The target is a helix-turn-helix domain-containing protein from Nitrosococcus, possibly just one domain of it: MANRPVLIPSLQRAVEIVGGQVELAKRLGVTQQRIWNWLYRDKCQRIPAEYVLPIECATNGRVTRYELRPDIFGEREEAAA

The starting antibody Fv, numbered sequentially along each chain, is: VH: QVQLVQSGAEVKKPGSSVKVSCKASGGTFDSYDFSWVRQAPGQGLEWMGWIIAENGYTNYAQKFQGRVIITADESSNTAYMELNSLKSEDTAVYYCAKNKLIPVEPDSPDGFDIFDIWGQGTMVTVSS VL: DIVLTQTPLSLPVSLGDQASISCRSSQSLLLDDGDNYLHWYLQKPGQSPKLLIYKASERDSGVPDRFSGSGSGTDFTLKISRVEAEDLGVYFCSQVLYVDEATFGAGTKLELK

Computed backbone of the complex, before any changes:
Amino acid sequence: MANRPVLIPSLQRAVEIVGGQVELAKRLGVTQQRIWNWLYRDKCQRIPAEYVLPIECATNGRVTRYELRPDIFGEREEAAA
Amino acid sequence: QVQLVQSGAEVKKPGSSVKVSCKASGGTFDSYDFSWVRQAPGQGLEWMGWIIAENGYTNYAQKFQGRVIITADESSNTAYMELNSLKSEDTAVYYCAKNKLIPVEPDSPDGFDIFDIWGQGTMVTVSS
Amino acid sequence: DIVLTQTPLSLPVSLGDQASISCRSSQSLLLDDGDNYLHWYLQKPGQSPKLLIYKASERDSGVPDRFSGSGSGTDFTLKISRVEAEDLGVYFCSQVLYVDEATFGAGTKLELK
């Protein structure tokens, strides 16, 4: 079976920005397995609410809460659309 | 009440391959997640890799990368482990185990894996 | 690779004894969530392994309360308050912090004197 796409593309961007799943896991204080589960495991495919702002912070705002959990934070309203 | 039943013992020559099967029965899995662990005679346990059968993702221990192929057939609830280029040090009992995802919080689908149900083991003997 | 070192490798006992088995990890298994990701398995003679304890101290369903796990960080202990014949076998500690690396200790054989 070939590689499958990630379940949460914004999380994959966050992983790339911080330098890998191990590095993001370290910054969040979770196992690397949890990051992998959020990315690839259908039954685990939602980032827990408590990690959303820490991920945004770890990326210096480059990946936002609105991209990670729009169901919680809604759509970002922009003045210039 | 899931039970894992593995295929029978095998005797192999060096350089050949073996494919061991592991059929889940007596219950249902949400995800059919299987690990393979081996135990050489008189030795400890050595994890080889795992598969998430629902989507076919595999992760392999570095030692076995390139030699092991883990597959699954969701329709028959059967996982397979194929080990290529066999050597005498591959003589071992090969276990399949079901990964159980333990929630980090009650009612959470997110968590970590342990190996809660194990097959009976399959002896693979590699000798000339 | 996370190395798990078990002591002793062989533990001769009499039935009714208390038994104590140590597992030391090459790196901390305590994460910021406050949990220790160290697990214990028992392999009885001629059988496959069975889970006993997960997260250092949580007994799996059906495991008698004479089994207890403790420890934090790098040092963990499994205790059996009163050894019974069905407790004989090899005990393994285990960790699974990374999806591509699960490791086991070498095992501690609990056997009759």
């Amino acid at each position: 079976m070939a590689n499958r796409p990630v379940l949460i593309p914004s999380l994959q961007r966050a992983v790339e920005i911080v330098g890998g799943q191990v590095e993001l896991a370290k910054r969040l204080g979770v196992t690397q397995q949890r990051i992998w589960n959020w990315l690839y495991r259908d039954k685990c495919q939602r980032i827990p609410a408590e990690y959303v702002l820490p991920i945004e912070c770890a990326t210096n705002g480059r990946v936002t809460r609105y991209e990670l959990r729009p169901d919680i934070f809604g759509e970002r309203e922009e003045a210039a659309a | 009440q899931v039970q894992l039943v593995q295929s029978g013992a095998e005797v192999k020559k060096p350089g050949s391959s073996v494919k061991v099967s592991c059929k889940a029965s007596g219950g249902t899995f949400d995800s059919y997640d299987f690990s393979w662990v081996r135990q050489a005679p008189g030795q400890g346990l050595e994890w080889m890799g795992w598969i998430i059968a629902e989507n076919g993702y595999t992760n392999y221990a570095q030692k076995f990368q390139g030699r092991v192929i883990i597959t699954a057939d969701e329709s028959s609830n059967t996982a397979y482990m194929e080990l290529n280029s066999l050597k005498s040090e591959d003589t071992a009992v090969y276990y399949c185990a079901k990964n159980k995802l333990i929630p980090v919080e009650p009612d959470s689908p997110d968590g970590f894996d342990i190996f809660d149900i194990w097959g009976q083991g399959t002896m693979v003997t590699v000798s000339s | 690779d996370i190395v798990l070192t078990q002591t002793p490798l062989s533990l001769p006992v009499s039935l009714g004894d208390q038994a104590s088995i140590s597992c030391r990890s090459s790196q901390s298994l305590l994460l910021d969530d406050g949990d220790n990701y160290l697990h214990w398995y028992l392999q009885k003679p001629g059988q496959s392994p069975k889970l006993l304890i997960y997260k250092a101290s949580e007994r799996d369903s059906g495991v008698p309360d004479r089994f207890s796990g403790s420890g934090s960080g790098t040092d963990f202990t499994l205790k059996i308050s009163r050894v019974e014949a069905e407790d004989l076998g090899v005990y393994f500690c285990s960790q699974v912090l990374y999806v591509d690396e699960a490791t086991f200790g070498a095992g501690t054989k609990l056997e009759l004197k």

None of these binders was made or assayed, so all structures and binding effects are predictions.

What happens when heavy Leu101 goes to Gly and heavy Phe112 to Leu? Predicted binding is greatly reduced. In these CDR-H3 positions, leucine rests against target Lys43 and phenylalanine grazes target Gln33. The variant cannot be placed reliably, perhaps because smaller side chains leave the loop less supported.

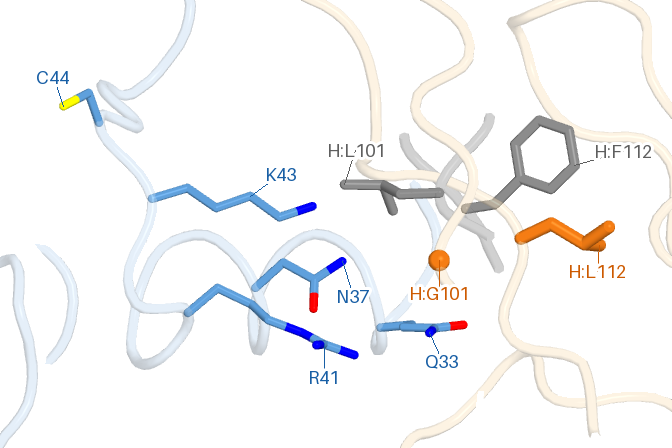
Heavy Leu101 to Gly and Phe112 to Leu near target Gln33 and Lys43, with old side chains gray, new ones orange and target residues blue. Only one of the repeated predictions is pictured each time, with dashes for its possible hydrogen bonds; the text follows the consensus of the predictions, so the two can differ.

How does the starting design respond to heavy Leu101 to Phe and heavy Asp113 to Gly? Computed binding goes down, with no dependable pose. Glycine cannot reproduce the aspartate's packing on target Gln33 or its salt bridge to Arg41, though the bulkier ring beside target Lys43 could also be responsible.

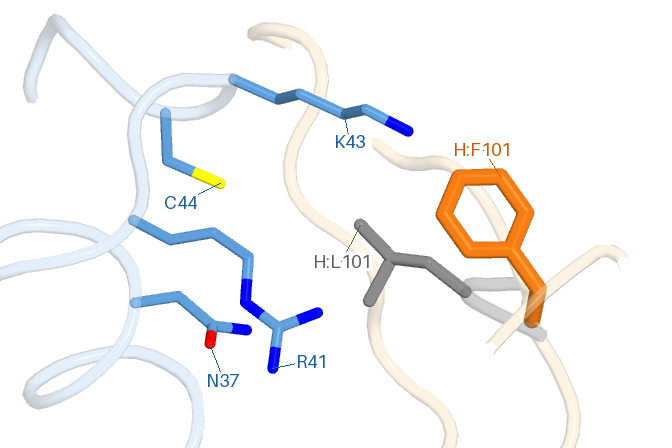
Heavy Leu101 to Phe, with target Arg41 and Lys43.

What about heavy Ile52 to Tyr and heavy Glu54 to Arg, in CDR-H2? Predicted affinity is higher. Glutamate sat close to the like-charged target Asp42, whereas arginine forms a salt bridge with it, a plausible source of the gain. Tyrosine keeps isoleucine's packing on target Trp36, though not on Arg41. Elsewhere, heavy Pro109 gains contact with target Lys43 and Cys44, while heavy Asp33 loses its bridge to Lys43. This becomes the best design so far.

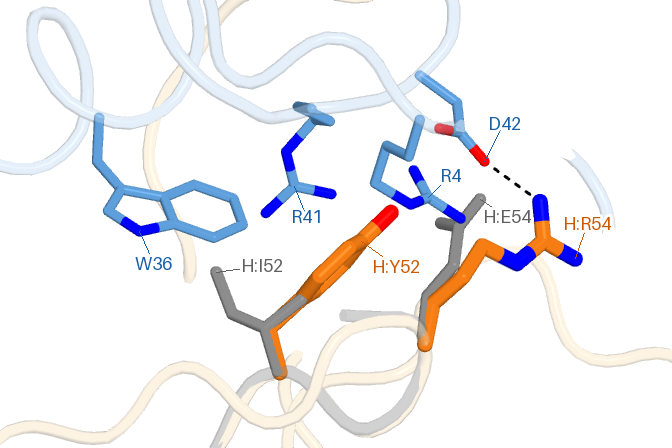
Heavy Ile52 to Tyr and Glu54 to Arg by target Trp36 and Asp42, with the old binder overlaid on the new pose.

What follows from heavy Asp110 to Tyr and light Leu31 to Tyr? Computed binding goes down sharply, and the pose becomes uncertain. The CDR-H3 aspartate bridges to target Arg34 and hydrogen-bonds to Asn37 and Trp38, while the CDR-L1 leucine lies on the target's Gly29–Thr31 loop. Losing the charge or crowding that loop could each explain it.

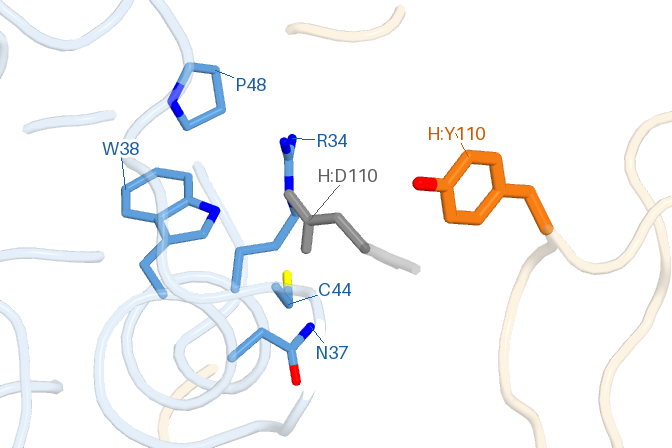
Heavy Asp110 to Tyr, overlaid on the earlier pose, with target Arg34, Asn37 and Trp38.

How do heavy Tyr57 to Trp and light Leu31 to Ile fare? Predicted binding is reduced. Tryptophan retains tyrosine's packing on target Trp36 and Tyr40 and adds Ala2. Isoleucine, however, only brushes target Thr31, and light Asp32 loses its backbone hydrogen bond to target Gly29. Branching nearer the backbone may suit this loop poorly.

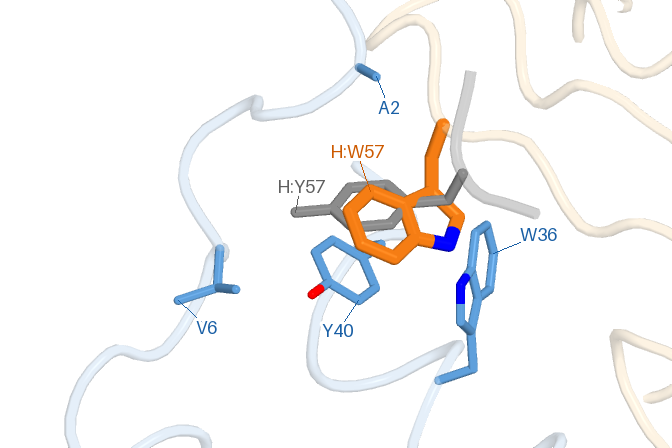
Heavy Tyr57 to Trp, with target Ala2, Trp36 and Tyr40.

What if heavy Asp110 to Tyr is paired with light Tyr98 to Phe? Predicted affinity is much lower, with no trustworthy pose. The charge facing target Arg34 is again removed. Light Tyr98, in CDR-L3, packs against target Val22, Ala25, Lys26 and Gln32, but this pairing cannot show whether its hydroxyl matters.

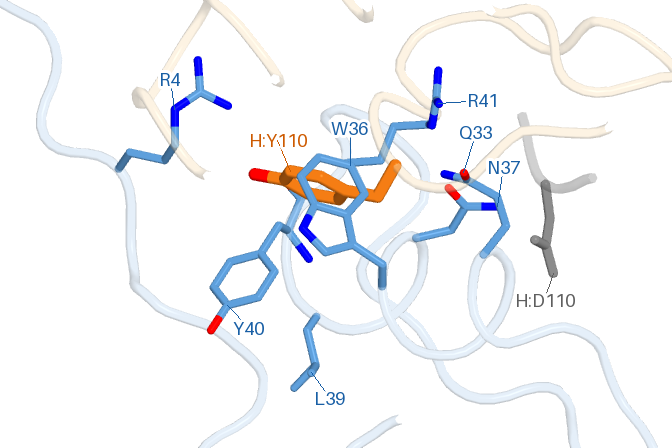
Heavy Asp110 to Tyr, overlaid on the earlier pose, with target Trp36, Asn37 and Arg41.

Where do heavy Tyr52 to Asn and light Asp32 to Ser lead? Computed binding drops steeply, and no clear pose emerges. Asparagine offers less surface than the ring lying on target Trp36. Serine could in principle keep aspartate's backbone bond to target Gly29, so lost packing is a reasonable but unproven explanation.

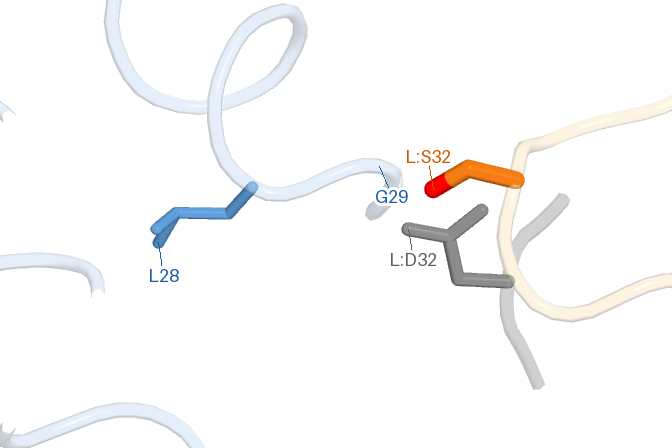
Light Asp32 to Ser, with target Leu28 and Gly29.

What comes of heavy Asn59 to Met and light Asp100 to Ile? Predicted binding is improved. Both polar originals only skim the target. Methionine now packs on target Gln32 and Trp36, and isoleucine on Val22, suggesting that nonpolar side chains fill this edge better. Both edits are carried forward.

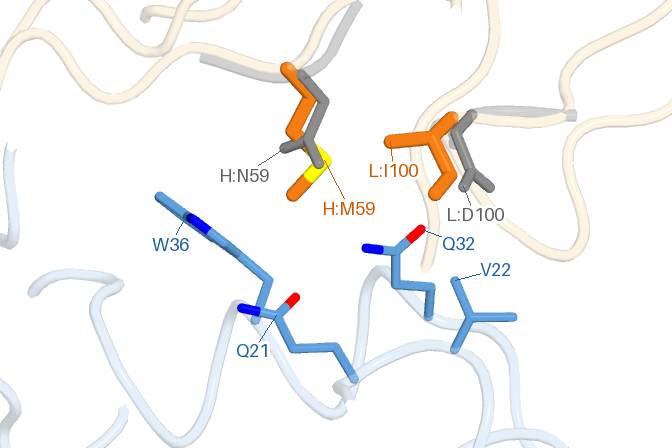
Heavy Asn59 to Met and light Asp100 to Ile, with target Val22, Gln32 and Trp36.

What is the effect of heavy Trp50 to Asn and heavy Asn55 to Trp? Computed binding goes up. Position 50 gives up its packing on target Trp36. At 55, asparagine had a backbone hydrogen bond to target Arg4; tryptophan packs against Arg4, Trp36, Tyr40 and Arg41 and hydrogen-bonds to the Tyr40 backbone. A broad ring probably suits these aromatic and arginine surfaces. Heavy Tyr52 also gains a hydrogen bond to target Gln33, although heavy Arg54 now nears the like-charged Arg4. This is now the best design so far.

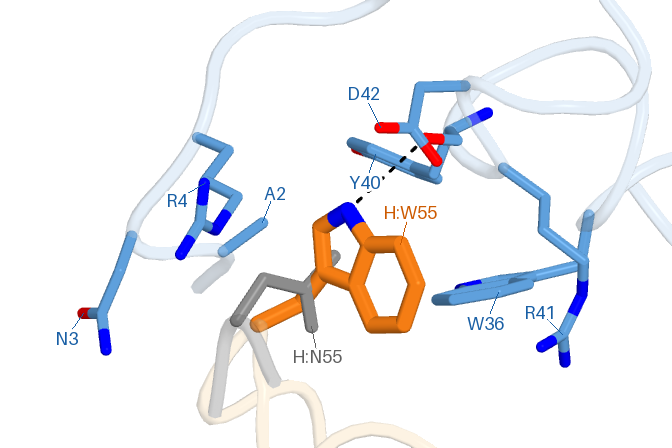
Heavy Asn55 to Trp, with target Arg4, Trp36, Tyr40 and Arg41.

How does this design take light Leu31 to Gly and light Leu97 to Ile? Predicted affinity is far lower, and the placement is unreliable. Glycine has no side chain to cover target Gly29, Val30 and Thr31. Isoleucine might also disturb the backbone hydrogen bond between light Leu97 and target Gln32.

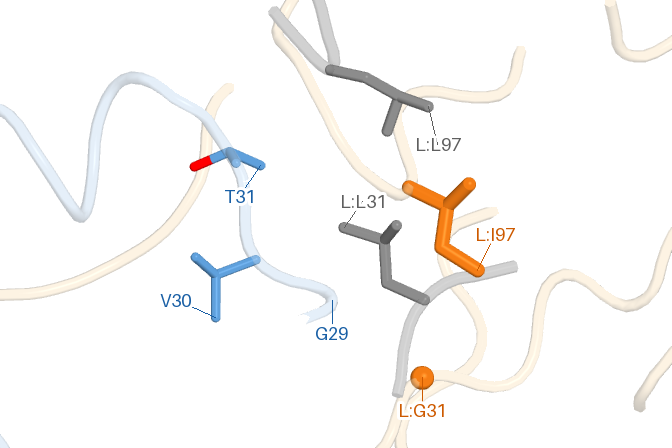
Light Leu31 to Gly and Leu97 to Ile, with target Gly29, Val30 and Thr31.

What do heavy Asp113 to Tyr and light Tyr98 to Lys do? Predicted binding is strongly reduced, without a settled pose. A large ring replaces the aspartate lying against target Gln33, and a positive charge replaces the ring beside target Lys26. Crowding, repulsion and lost packing are all possible causes.

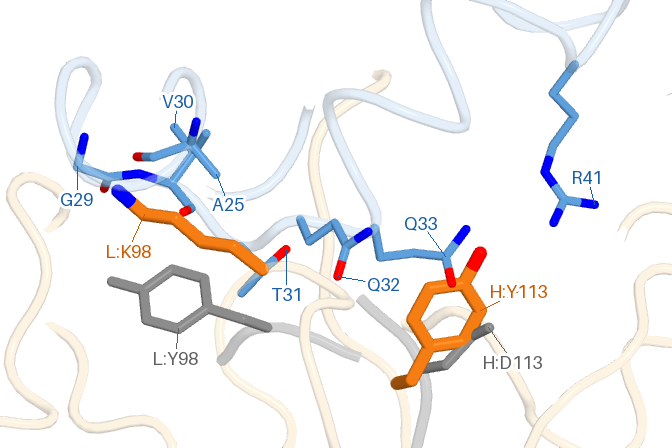
Heavy Asp113 to Tyr and light Tyr98 to Lys, overlaid on the earlier pose, with target Ala25, Gln32 and Gln33.

And heavy Asp110 to Pro with light Tyr98 to Gln? Computed binding goes down markedly, leaving the pose unresolved. Proline's side chain can neither pair with target Arg34 nor hydrogen-bond to Asn37 and Trp38. Glutamine, meanwhile, lacks the flat face that covered target Val22 and Ala25.

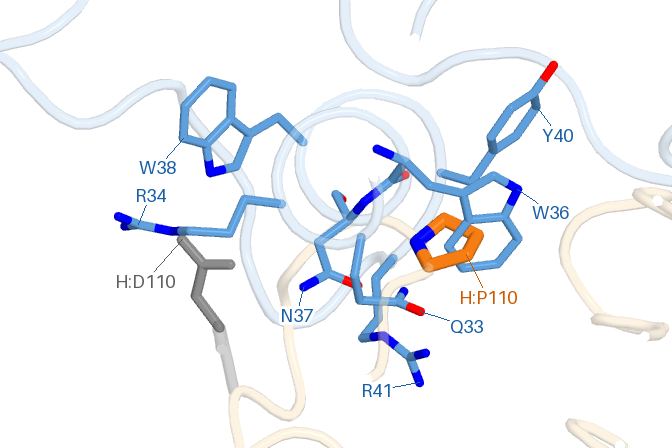
Heavy Asp110 to Pro, overlaid on the earlier pose, with target Arg34, Asn37 and Trp38.

What happens with heavy Gly56 to Leu and heavy Gly111 to Leu? Predicted affinity is much lower. Gly56 grazes the target's N-terminus, and leucine there finds no lasting contact. Gly111 makes a backbone hydrogen bond to target Asn37, whereas leucine merely brushes Arg34 and Asn37. Heavy Met59 and Pro109 also lose packing, so the loops may need glycine's flexibility at one or both sites.

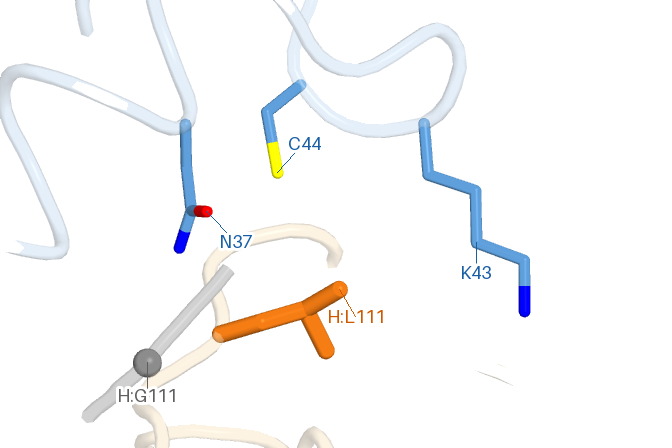
Heavy Gly111 to Leu, with target Asn37, Lys43 and Cys44.

How do light Leu31 to Tyr and light Tyr98 to Leu work out? Predicted binding is greatly reduced, with no credible pose. The exchange puts more bulk against the target's Gly29–Thr31 loop and less against the helix carrying Val22 and Ala25. Either could spoil the fit.

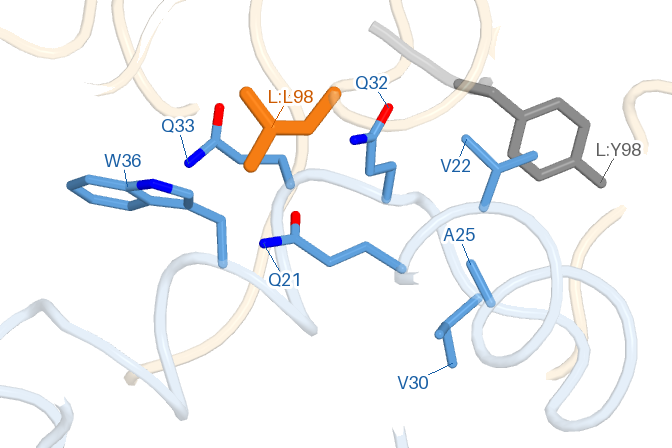
Light Tyr98 to Leu, overlaid on the earlier pose, with target Val22, Ala25 and Gln32.

What about light Leu31 to Tyr with light Tyr37 to Phe? Computed binding falls a long way, and the pose is again uncertain. Both originals pack on target Thr31. Every variant with Tyr31 fares badly, hinting at a poor fit, though the hydroxyl removed at 37 may also matter.

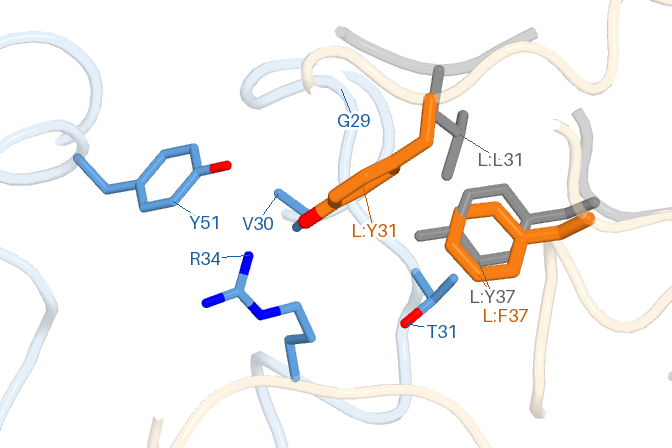
Light Leu31 to Tyr and Tyr37 to Phe, overlaid on the earlier pose, with target Gly29, Val30 and Thr31.

What results from heavy Tyr52 to Trp and heavy Leu101 to Arg? Predicted affinity is far lower, and the binder shifts. Tyrosine engaged target Gln33 and Trp36, but tryptophan holds no stable contact. Position 101 goes from grazing target Asn37 to grazing Glu50, and the bridge from heavy Arg54 to target Asp42 disappears. Either larger side chain may be displacing the binder.

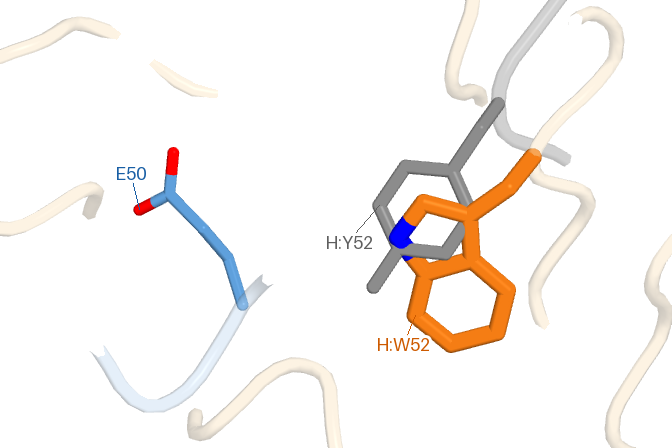
Heavy Tyr52 to Trp, with target Glu50 and the old binder overlaid on the new pose.

The best design overall carries heavy Trp50 to Asn, Ile52 to Tyr, Glu54 to Arg, Asn55 to Trp and Asn59 to Met, plus light Asp100 to Ile. Its predicted affinity is far higher than the starting design's, with moderate confidence in the modelled interface.

Its sequence is: VH: QVQLVQSGAEVKKPGSSVKVSCKASGGTFDSYDFSWVRQAPGQGLEWMGNIYARWGYTMYAQKFQGRVIITADESSNTAYMELNSLKSEDTAVYYCAKNKLIPVEPDSPDGFDIFDIWGQGTMVTVSS VL: DIVLTQTPLSLPVSLGDQASISCRSSQSLLLDDGDNYLHWYLQKPGQSPKLLIYKASERDSGVPDRFSGSGSGTDFTLKISRVEAEDLGVYFCSQVLYVIEATFGAGTKLELK

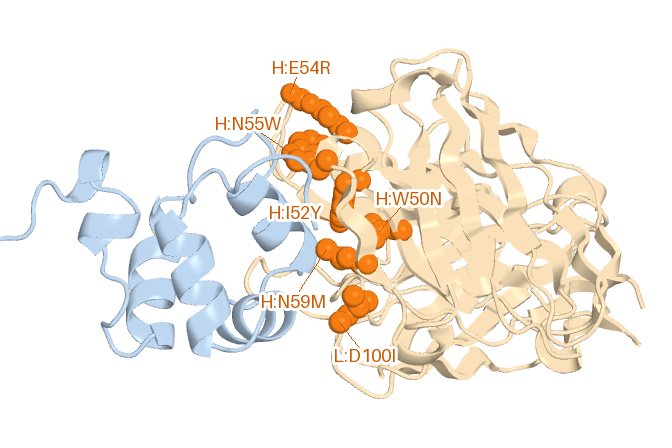
The final complex, with the target pale blue, the binder pale orange and side chains that differ from the start as orange spheres.

Because every edit came in a pair, the lessons for single positions are inferences. The predictions favor covering target Trp36 and its neighbors with heavy Tyr52, Trp55, Tyr57 and Met59. They favor complementary charges: heavy Arg54 against target Asp42, heavy Asp110 against Arg34 and heavy Asp33 against Arg41. On the light chain, they favor Leu31 on the target's Gly29–Thr31 loop, with aromatic Tyr98 and nonpolar Ile100 over target Val22. They argue against an acid beside target Asp42, bulk at heavy Gly56 and Gly111, and replacing heavy Tyr52, Leu101, Asp110 or Asp113, or light Leu31 or Tyr98.